# Interface mutations in a minibinder designed against a RelE/ParE family toxin

## The starting interface

The starting design was a 75-residue minibinder that laid a β-sheet across a helical surface of its target, a type II toxin-antitoxin system RelE/ParE family toxin from a Planctomycetota bacterium. Binding was never measured; all structures and outcomes described here were computed predictions.

Target sequence: MTTAYRLTPKAREGFHRIAFYVEERFGREVAERVVTDLENGFELLARNPDIGHRREDLTPDERVLFWSVGPTLIAYRSNPEWLEVLFVERGDIDWERLLTERLD

Starting design: MKLYASLKVKYDKPPTEKDIVEKIEEILKSKIENVEVSKTPGGLYFLSFTKDGKKYLALYYIDDGKTVDLTIFER

Predicted structure:
């Protein structure tokens, strides 16, 4: 089982930040459940990269798709070798600014 | 939330918990205490510890068995 998905540095930072926030506020058991749900989400997207949605209001890049896991929004794109997870952040942040400044 | 450090560390062989602790001590330039580790089914390690009375959480994956994506937060 090779890596089916990869998190960019920014996606990893956001994912770890969410894990830390949940662990600090709700404890380790809840944080591990939230992390597991996200990990399952990444795997699902890697196997089914076309299930996400375009968000034309957030980015003009047609290759970027979005998928929600609870309150967390995953921005990703697919390439021939693996799924690239671009950002993992709460859905209620300023995504348009995030994508404009950090998406390359 | 206070991000202290985020880095990628490559090892020649699969790192042990001791290797991770030593890297954290190198980054913090200090011995750490009260190390406790757990791991999710997907492989994310939660490593909590203290240094000089302050509490920290390190989060890491081991990619390809040898590459560690490590993030350290100060509580």
């Amino acid at each position: 089982m090779t890596t089916a998905y990869r998190l960019t540095p920014k996606a990893r930072e956001g994912f770890h930040r969410i894990a830390f926030y949940v662990e600090e506020r709700f404890g380790r058991e809840v944080a591990e459940r939230v992390v597991t749900d996200l990990e399952n989400g990444f795997e699902l997207l890697a196997r089914n990269p076309d299930i996400g949605h375009r968000r034309e209001d957030l980015t003009p890049d047609e290759r970027v798709l979005f998928w929600s896991v609870g309150p967390t929004l995953i921005a990703y794109r697919s390439n021939p070798e693996w799924l690239e997870v671009l950002f993992v952040e709460r859905g209620d942040i300023d995504w348009e600014r995030l994508l404009t400044e950090r998406l390359d | 939330m206070k991000l202290y450090a985020s880095l990628k560390v490559k090892y020649d062989k699969p790192p042990t918990e001791k290797d991770i602790v030593e890297k954290i001590e190198e980054i913090l330039k200090s011995k750490i205490e009260n190390v406790e580790v757990s791991k999710t089914p997907g492989g994310l390690y939660f490593l909590s510890f203290t240094k000089d009375g302050k509490k920290y959480l390190a989060l890491y994956y081991i990619d390809d068995g040898k590459t560690v994506d490590l993030t350290i937060f100060e509580r």

At the centre, binder Phe46 on strand 3 sat among target Ala19, Glu23, Arg28, Ala31, Glu32 and Val35. Binder Leu44, Leu57, Leu59 and Phe73 extended this nonpolar surface over target His16, Phe20 and Val35. Around it, binder Ser38 hydrogen-bonded to target Arg28 and Glu32, while binder Thr40, Tyr61 and the Gly42 backbone bonded to target Glu39. Salt bridges joined binder Asp69 to target Arg12 and binder Arg75 to target Glu23.

A script chose the mutations, all of them in the binder. Each candidate was built from the current lead and compared with it.

## The flanking salt bridges

Candidate 1 carried Arg75Lys at the binder's C-terminus and was a better predicted binder than the starting design. Like arginine, lysine lay against target Phe20 and paired with target Glu23, but it no longer put a positive charge close to target Arg28, which gained a hydrogen bond from binder Ser48. Relief of repulsion may have contributed in this setting. The candidate became the current lead.

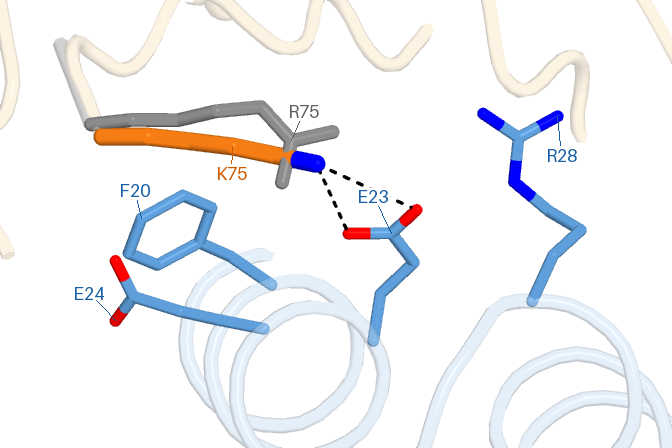
Binder Arg75Lys with target Phe20, Glu23, Glu24 and Arg28, showing the old side chain in gray, the new one in orange and target residues in blue. The close-ups each come from a single predicted structure, whose polar contacts are dashed; the text goes by what most predictions agree on, which may be fewer bonds.

Asp69Glu, on strand 5, left candidate 2 about level in the prediction. The longer acid kept both the packing and the salt bridge with target Arg12, so either length appeared able to reach it. The lead was unchanged.

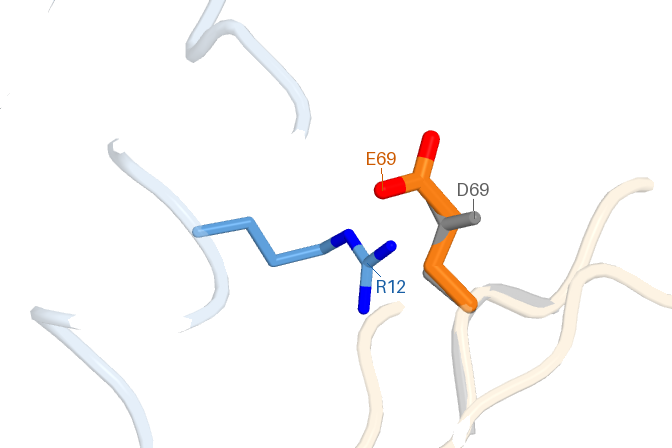
Binder Asp69Glu beside target Arg12.

## The central patch and neighbouring chain ends

Candidate 3 combined Phe46Tyr with Leu59Ala and came out far behind in the prediction. The mutations added a hydroxyl to the central ring and shortened a strand 4 leucine that, in the lead, touched target His16 and Phe20. Either could have disturbed nonpolar packing, but the binder could not be placed reliably, leaving its new contacts unknown.

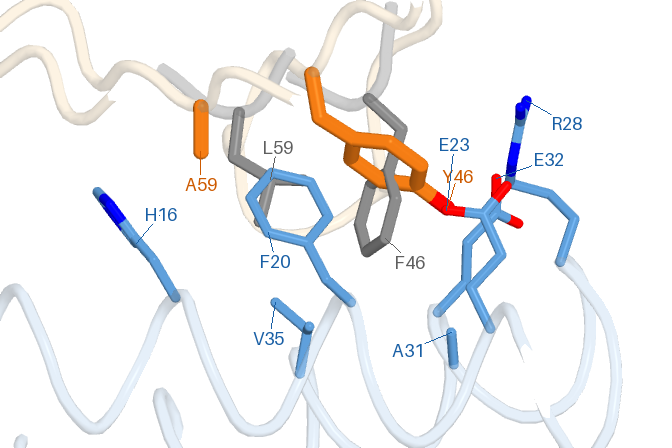
Binder Phe46Tyr and Leu59Ala among target His16, Phe20, Glu23, Arg28, Ala31, Glu32 and Val35.

With Phe46Trp and Leu57Gly, candidate 4 was a much poorer predicted binder. Tryptophan kept the phenylalanine's partners and also reached target Phe20. On strand 4, however, glycine only grazed that ring, where leucine had rested against both it and target Glu23. A salt bridge from binder Asp63 to target Arg12 also disappeared. A gap at position 57 or crowding at 46 could have been responsible.

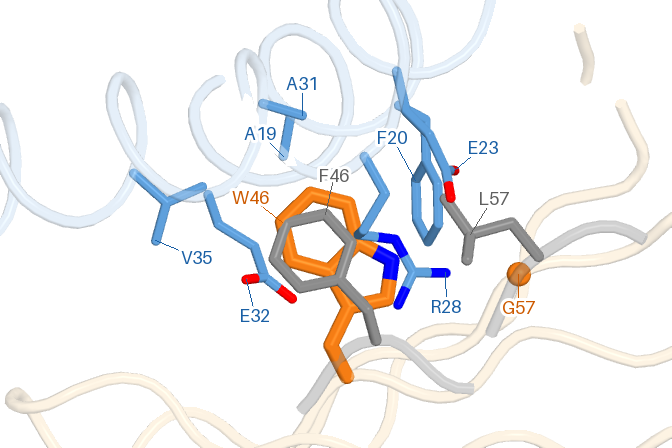
Binder Phe46Trp and Leu57Gly with target Ala19, Phe20, Glu23, Arg28, Ala31, Glu32 and Val35.

Lys75Phe made no appreciable difference to the prediction for candidate 5 and was not kept. The ring lay against target Phe20, Glu23 and Glu24, giving up the salt bridge. Binder Phe46 lost touch with target Glu23, as did binder Leu59 with target Phe20. Broader packing at the terminus may have offset these losses.

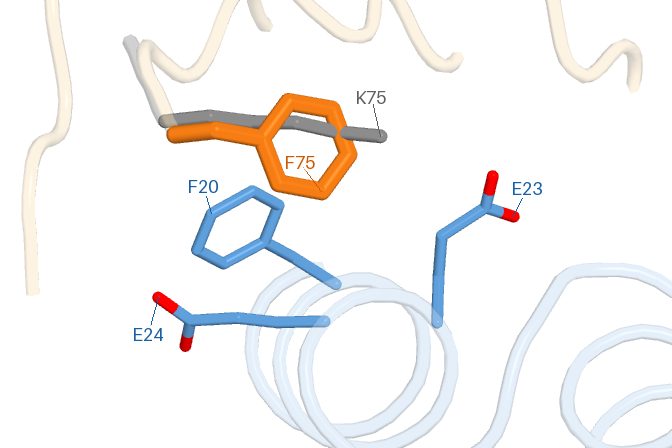
Binder Lys75Phe near target Phe20, Glu23 and Glu24.

Candidate 6, bearing Met1Arg and Leu59Lys, fell far behind in the prediction. The N-terminal residue exchanged contact with target Phe20 for a salt bridge to target Glu24. Binder Lys59 left target His16, lay along target Ala19 and Phe20, and paired with target Glu23. Meanwhile, binder Phe46 lost target Ala19, and binder Tyr61 lost target Phe15 and Glu39. Burying a charge in the nonpolar patch plausibly cost more than the new salt bridges returned, although neither mutation was tested alone.

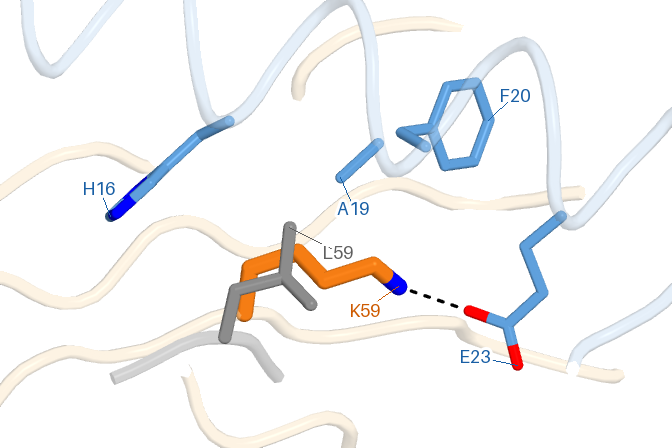
Binder Leu59Lys with target His16, Ala19, Phe20 and Glu23.

The single mutation Leu57Asn made candidate 7 a far poorer predicted binder. Leucine had covered target Phe20 and Glu23; with asparagine, no dependable arrangement of the complex emerged. Asparagine is similar in size but polar, so this result, alongside the earlier glycine, suggested that the position needed nonpolar bulk.

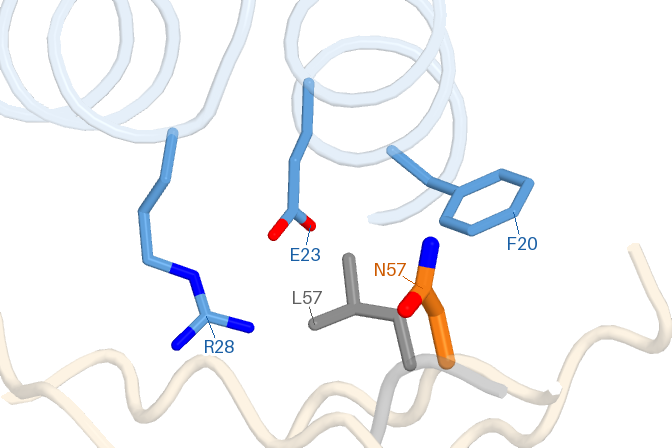
Binder Leu57Asn with target Phe20, Glu23 and Arg28.

## The borders of the central patch

Candidate 8 introduced Leu44His on strand 3 and finished about even with the current lead in the prediction. Histidine kept the leucine's contact with target Val35, reached target Phe15 and hydrogen-bonded to target Glu39. Binder Tyr61 lost those same interactions with Phe15 and Glu39, and binder Asp63 lost its bridge to target Arg12. Contacts seemed to have been redistributed more than added, and leucine was retained.

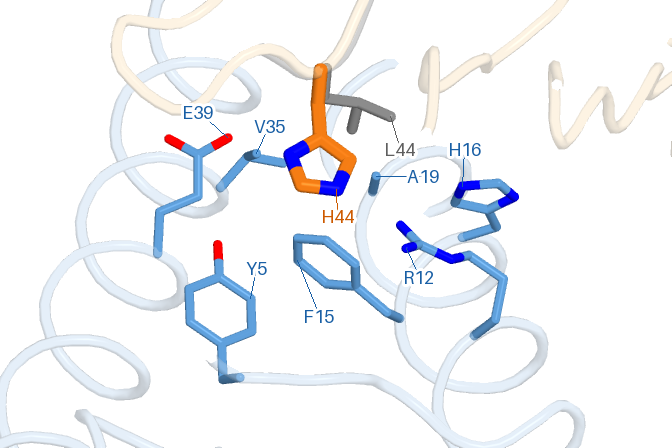
Binder Leu44His among target Tyr5, Arg12, Phe15, His16, Ala19, Val35 and Glu39.

Lys75Gln put candidate 9 behind in the prediction. Glutamine still touched target Phe20 but offered target Glu23 a neutral hydrogen bond in place of a salt bridge. Losing the charge apparently mattered when there was no broader packing, such as phenylalanine had provided, to compensate.

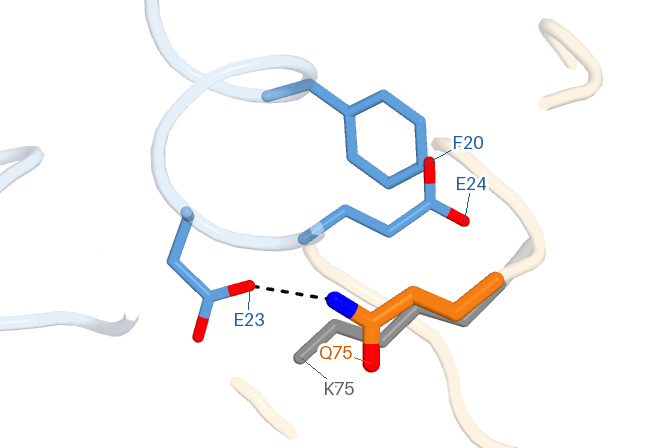
Binder Lys75Gln near target Phe20, Glu23 and Glu24.

Candidate 10, with Asp63Tyr on strand 4, was neither a better nor a poorer predicted binder and was set aside. Aspartate had formed a salt bridge with target Arg12, whereas tyrosine found no lasting partner, and binder Leu59 slipped off target Phe20. The bridge seemed dispensable, perhaps because binder Asp69 still engaged the same arginine.

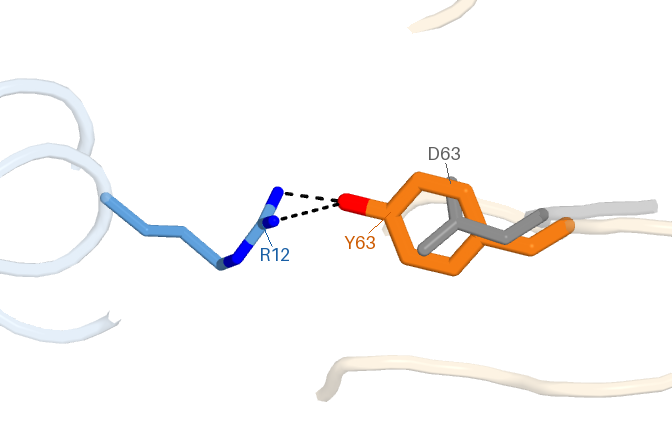
Binder Asp63Tyr beside target Arg12.

Glu36Lys and Leu59Met together made candidate 11 a poorer predicted binder. On strand 2, the glutamate had only brushed target Arg28, and lysine made no persistent contact. Methionine kept target His16 and Phe20 and added target Ala19, while binder Phe46 lost target Glu23. A positive charge near the arginine or a more flexible side chain in the patch could have been the cost; the two were not separated.

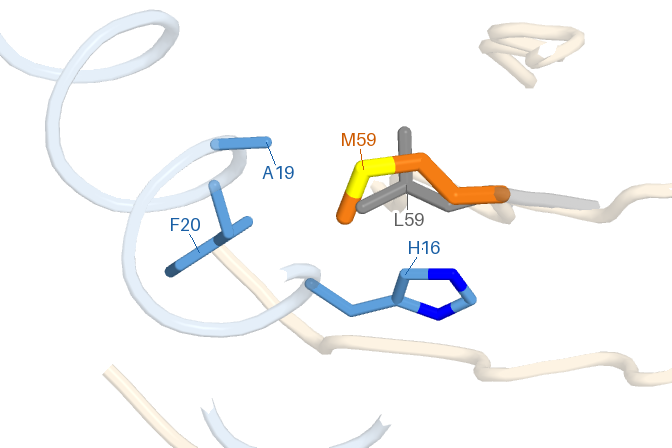
Binder Leu59Met with target His16, Ala19 and Phe20.

Candidate 12 carried Gly43Tyr on strand 3 and came out far behind in the prediction. Glycine had scarcely contacted target Glu39. The tyrosine's backbone hydrogen-bonded to it, but binder Gly42 and Tyr61 lost their bonds to that acid, and binder Leu59 lost target Phe20. Glycine permits backbone angles that other residues disfavor, so replacing it may have distorted the adjoining turn.

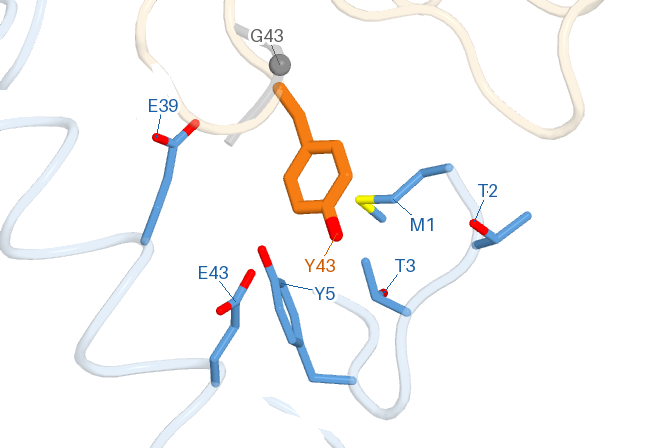
Binder Gly43Tyr with target Met1, Thr2, Thr3, Tyr5, Glu39 and Glu43.

## The surface facing target Arg12 and His16

Candidate 13 paired Met1Gly with Asp69Glu and came out ahead in the prediction. Methionine had rested on target Phe20, whereas glycine only skimmed target Phe20 and Glu24. Binder Glu69 preserved the packing and salt bridge with target Arg12. Because Asp69Glu alone had been neutral, the gain probably depended on Met1Gly, alone or in combination, though the contacts did not explain it. Both mutations entered the current lead.

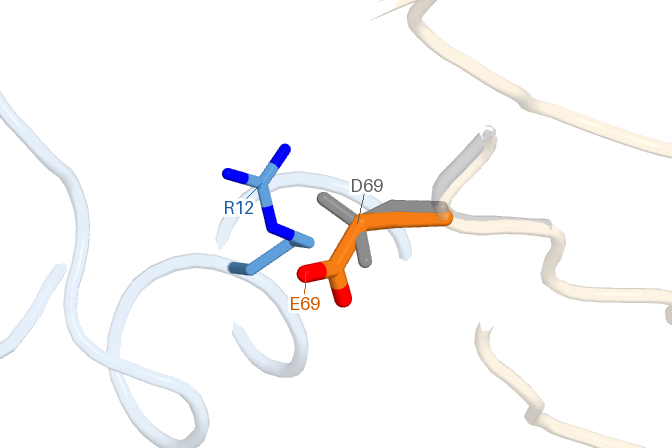
Binder Asp69Glu and target Arg12.

Tyr61Glu and Thr71Ser yielded a better predicted binder in candidate 14. On strand 4, tyrosine had touched target Phe15 and bonded to target Glu39. Glutamate instead lay against target Arg12 and His16, forming a salt bridge with the former and a hydrogen bond with the latter. On strand 5, serine kept the threonine's packing and hydrogen bond with target His16. Binder Leu44 also gained target Phe15, and binder Leu59 gained target Ala19. An acid plausibly suited the arginine and histidine, but a contribution from serine could not be excluded. This candidate became the current lead.

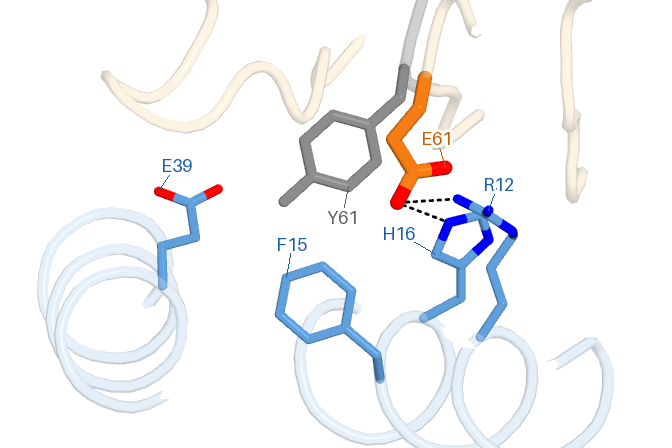
Binder Tyr61Glu with target Arg12, Phe15, His16 and Glu39.

Candidate 15 combined Glu36Asp with the reversion Glu61Tyr and fell behind in the prediction. Aspartate gained a salt bridge to target Arg28, which glutamate had hardly reached. Tyrosine returned to target Phe15 and Glu39 at the expense of target Arg12 and His16. Binder Leu44 lost target Phe15, and the backbone of binder Gly1 lost a hydrogen bond it had made to target Glu24 in the lead. The result was consistent with a preference for glutamate at position 61, without isolating it.

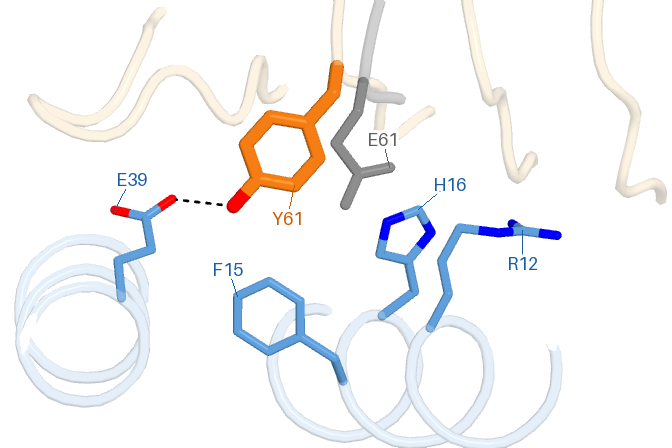
Binder Glu61Tyr with target Arg12, Phe15, His16 and Glu39.

The prediction was essentially unchanged for candidate 16, which carried Asp63Glu and Glu69Ala. Position 63 kept its salt bridge to target Arg12. In the current lead, binder Glu69 touched that arginine without bridging to it, and alanine did likewise; binder Glu61 lost its packing against target His16. With acids at 61 and 63, a charge at 69 appeared unnecessary. Neither mutation was carried forward.

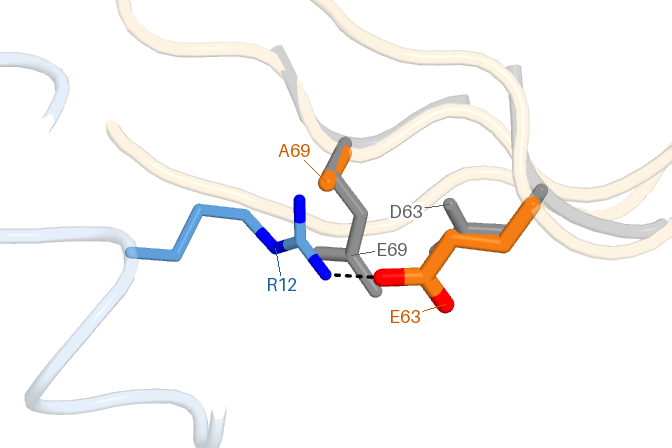
Binder Glu69Ala and Asp63Glu around target Arg12.

## Across the target's helical face

Candidate 17, with Thr40Asn and Glu61Val, was a much poorer predicted binder. On strand 2, asparagine kept the threonine's contacts with target Glu32, Val35 and Glu39 and added a hydrogen bond to target Thr36. Valine still touched target Arg12 but lost the salt bridge and the interactions with target His16. Binder Leu44 gained target His16, whereas binder Pro41 lost target Thr36 and binder Phe46 lost target Ala19 and Glu23. Removal of the acid and a shift in central packing may both have contributed.

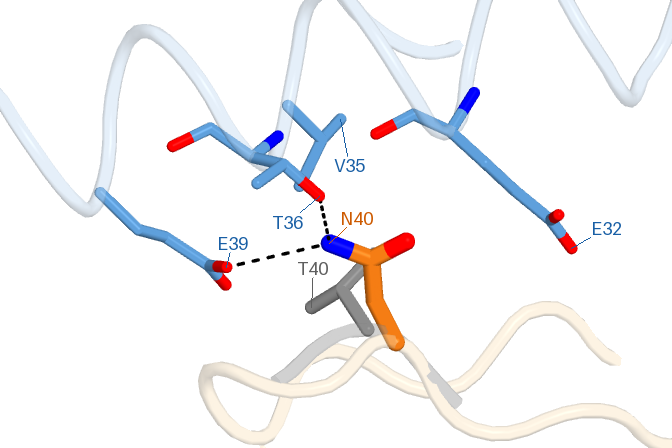
Binder Thr40Asn with target Glu32, Val35, Thr36 and Glu39.

Phe46Asp and Lys75His left candidate 18 behind in the prediction. Aspartate traded the ring's extensive packing for a salt bridge to target Arg28 and sat close to the like charge of target Glu23. Histidine touched target Phe20 and Glu24 without the lysine's salt bridge. Target Arg28 gained a backbone hydrogen bond with binder Glu36 but lost its bond to binder Ser38, and binder Thr40 lost target Glu32. The missing central ring was a likely cause, though its effect was not isolated.

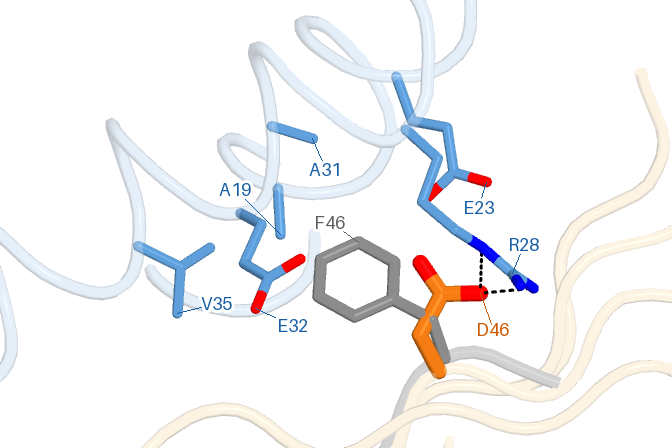
Binder Phe46Asp among target Ala19, Glu23, Arg28, Ala31, Glu32 and Val35.

Candidate 19 carried Leu59Val and Lys75Arg and roughly matched the current lead in the prediction, without replacing it. Valine kept target His16 but fell short of target Ala19 and Phe20. Arginine paired with target Glu23, left target Phe20 and again approached the positive target Arg28. The packing of binder Glu61 shifted from target His16 to Phe15. The contacts did not explain why these changes were tolerated, and lysine's earlier advantage may have depended on its surroundings.

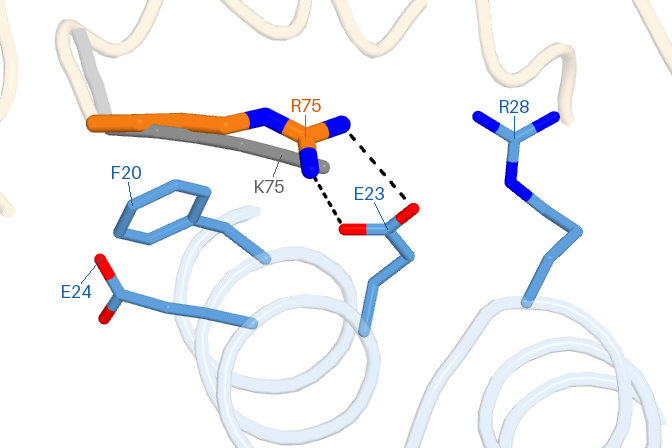
Binder Lys75Arg near target Phe20, Glu23, Glu24 and Arg28.

## The interface as a whole

The best design overall was candidate 14, which carried Met1Gly, Tyr61Glu, Asp69Glu, Thr71Ser and Arg75Lys. It was a far better predicted binder than the starting design, and its interface was modelled with confidence.

Final design: GKLYASLKVKYDKPPTEKDIVEKIEEILKSKIENVEVSKTPGGLYFLSFTKDGKKYLALYEIDDGKTVELSIFEK

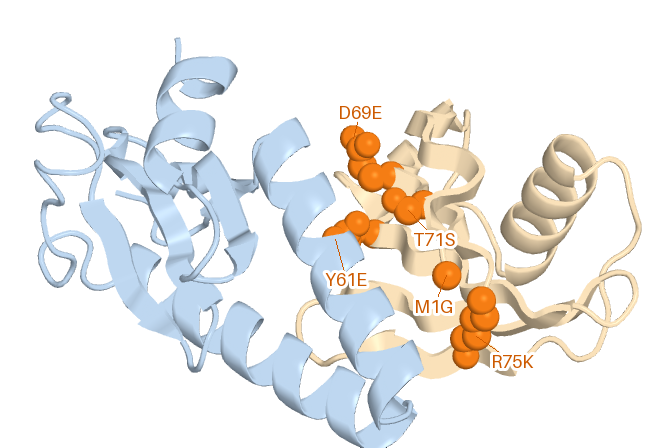
The final complex, with the target in pale blue, the binder in pale orange and side chains that differ from the starting design as orange spheres.

The predictions favored a nonpolar centre, with binder Phe46 seated among target Ala19, Ala31 and Val35, and binder Leu57 against target Phe20. The evidence was most direct for Leu57, since Phe46 was only ever changed alongside another residue. Binder position 59 suited leucine and tolerated valine in one pairing. Binder Phe73 and Ser38 also contacted the target but were never varied.

Around that centre, the predictions favored acids facing target Arg12 and His16, particularly binder Glu61 accompanied by Ser71, while the charge at 63 or 69 could be spared when a neighbouring acid remained. They also favored glycine at binder position 43, beside the turn that met target Glu39, and at position 1 in the company of Glu69. At binder position 75, lysine combined packing against target Phe20 with a salt bridge to target Glu23; phenylalanine did about as well, and glutamine did not.

The changes to avoid, on these predictions, were polar or very small residues in the central patch and a bulky residue in place of binder Gly43. New salt bridges or hydrogen bonds did not rescue the candidates that made such changes.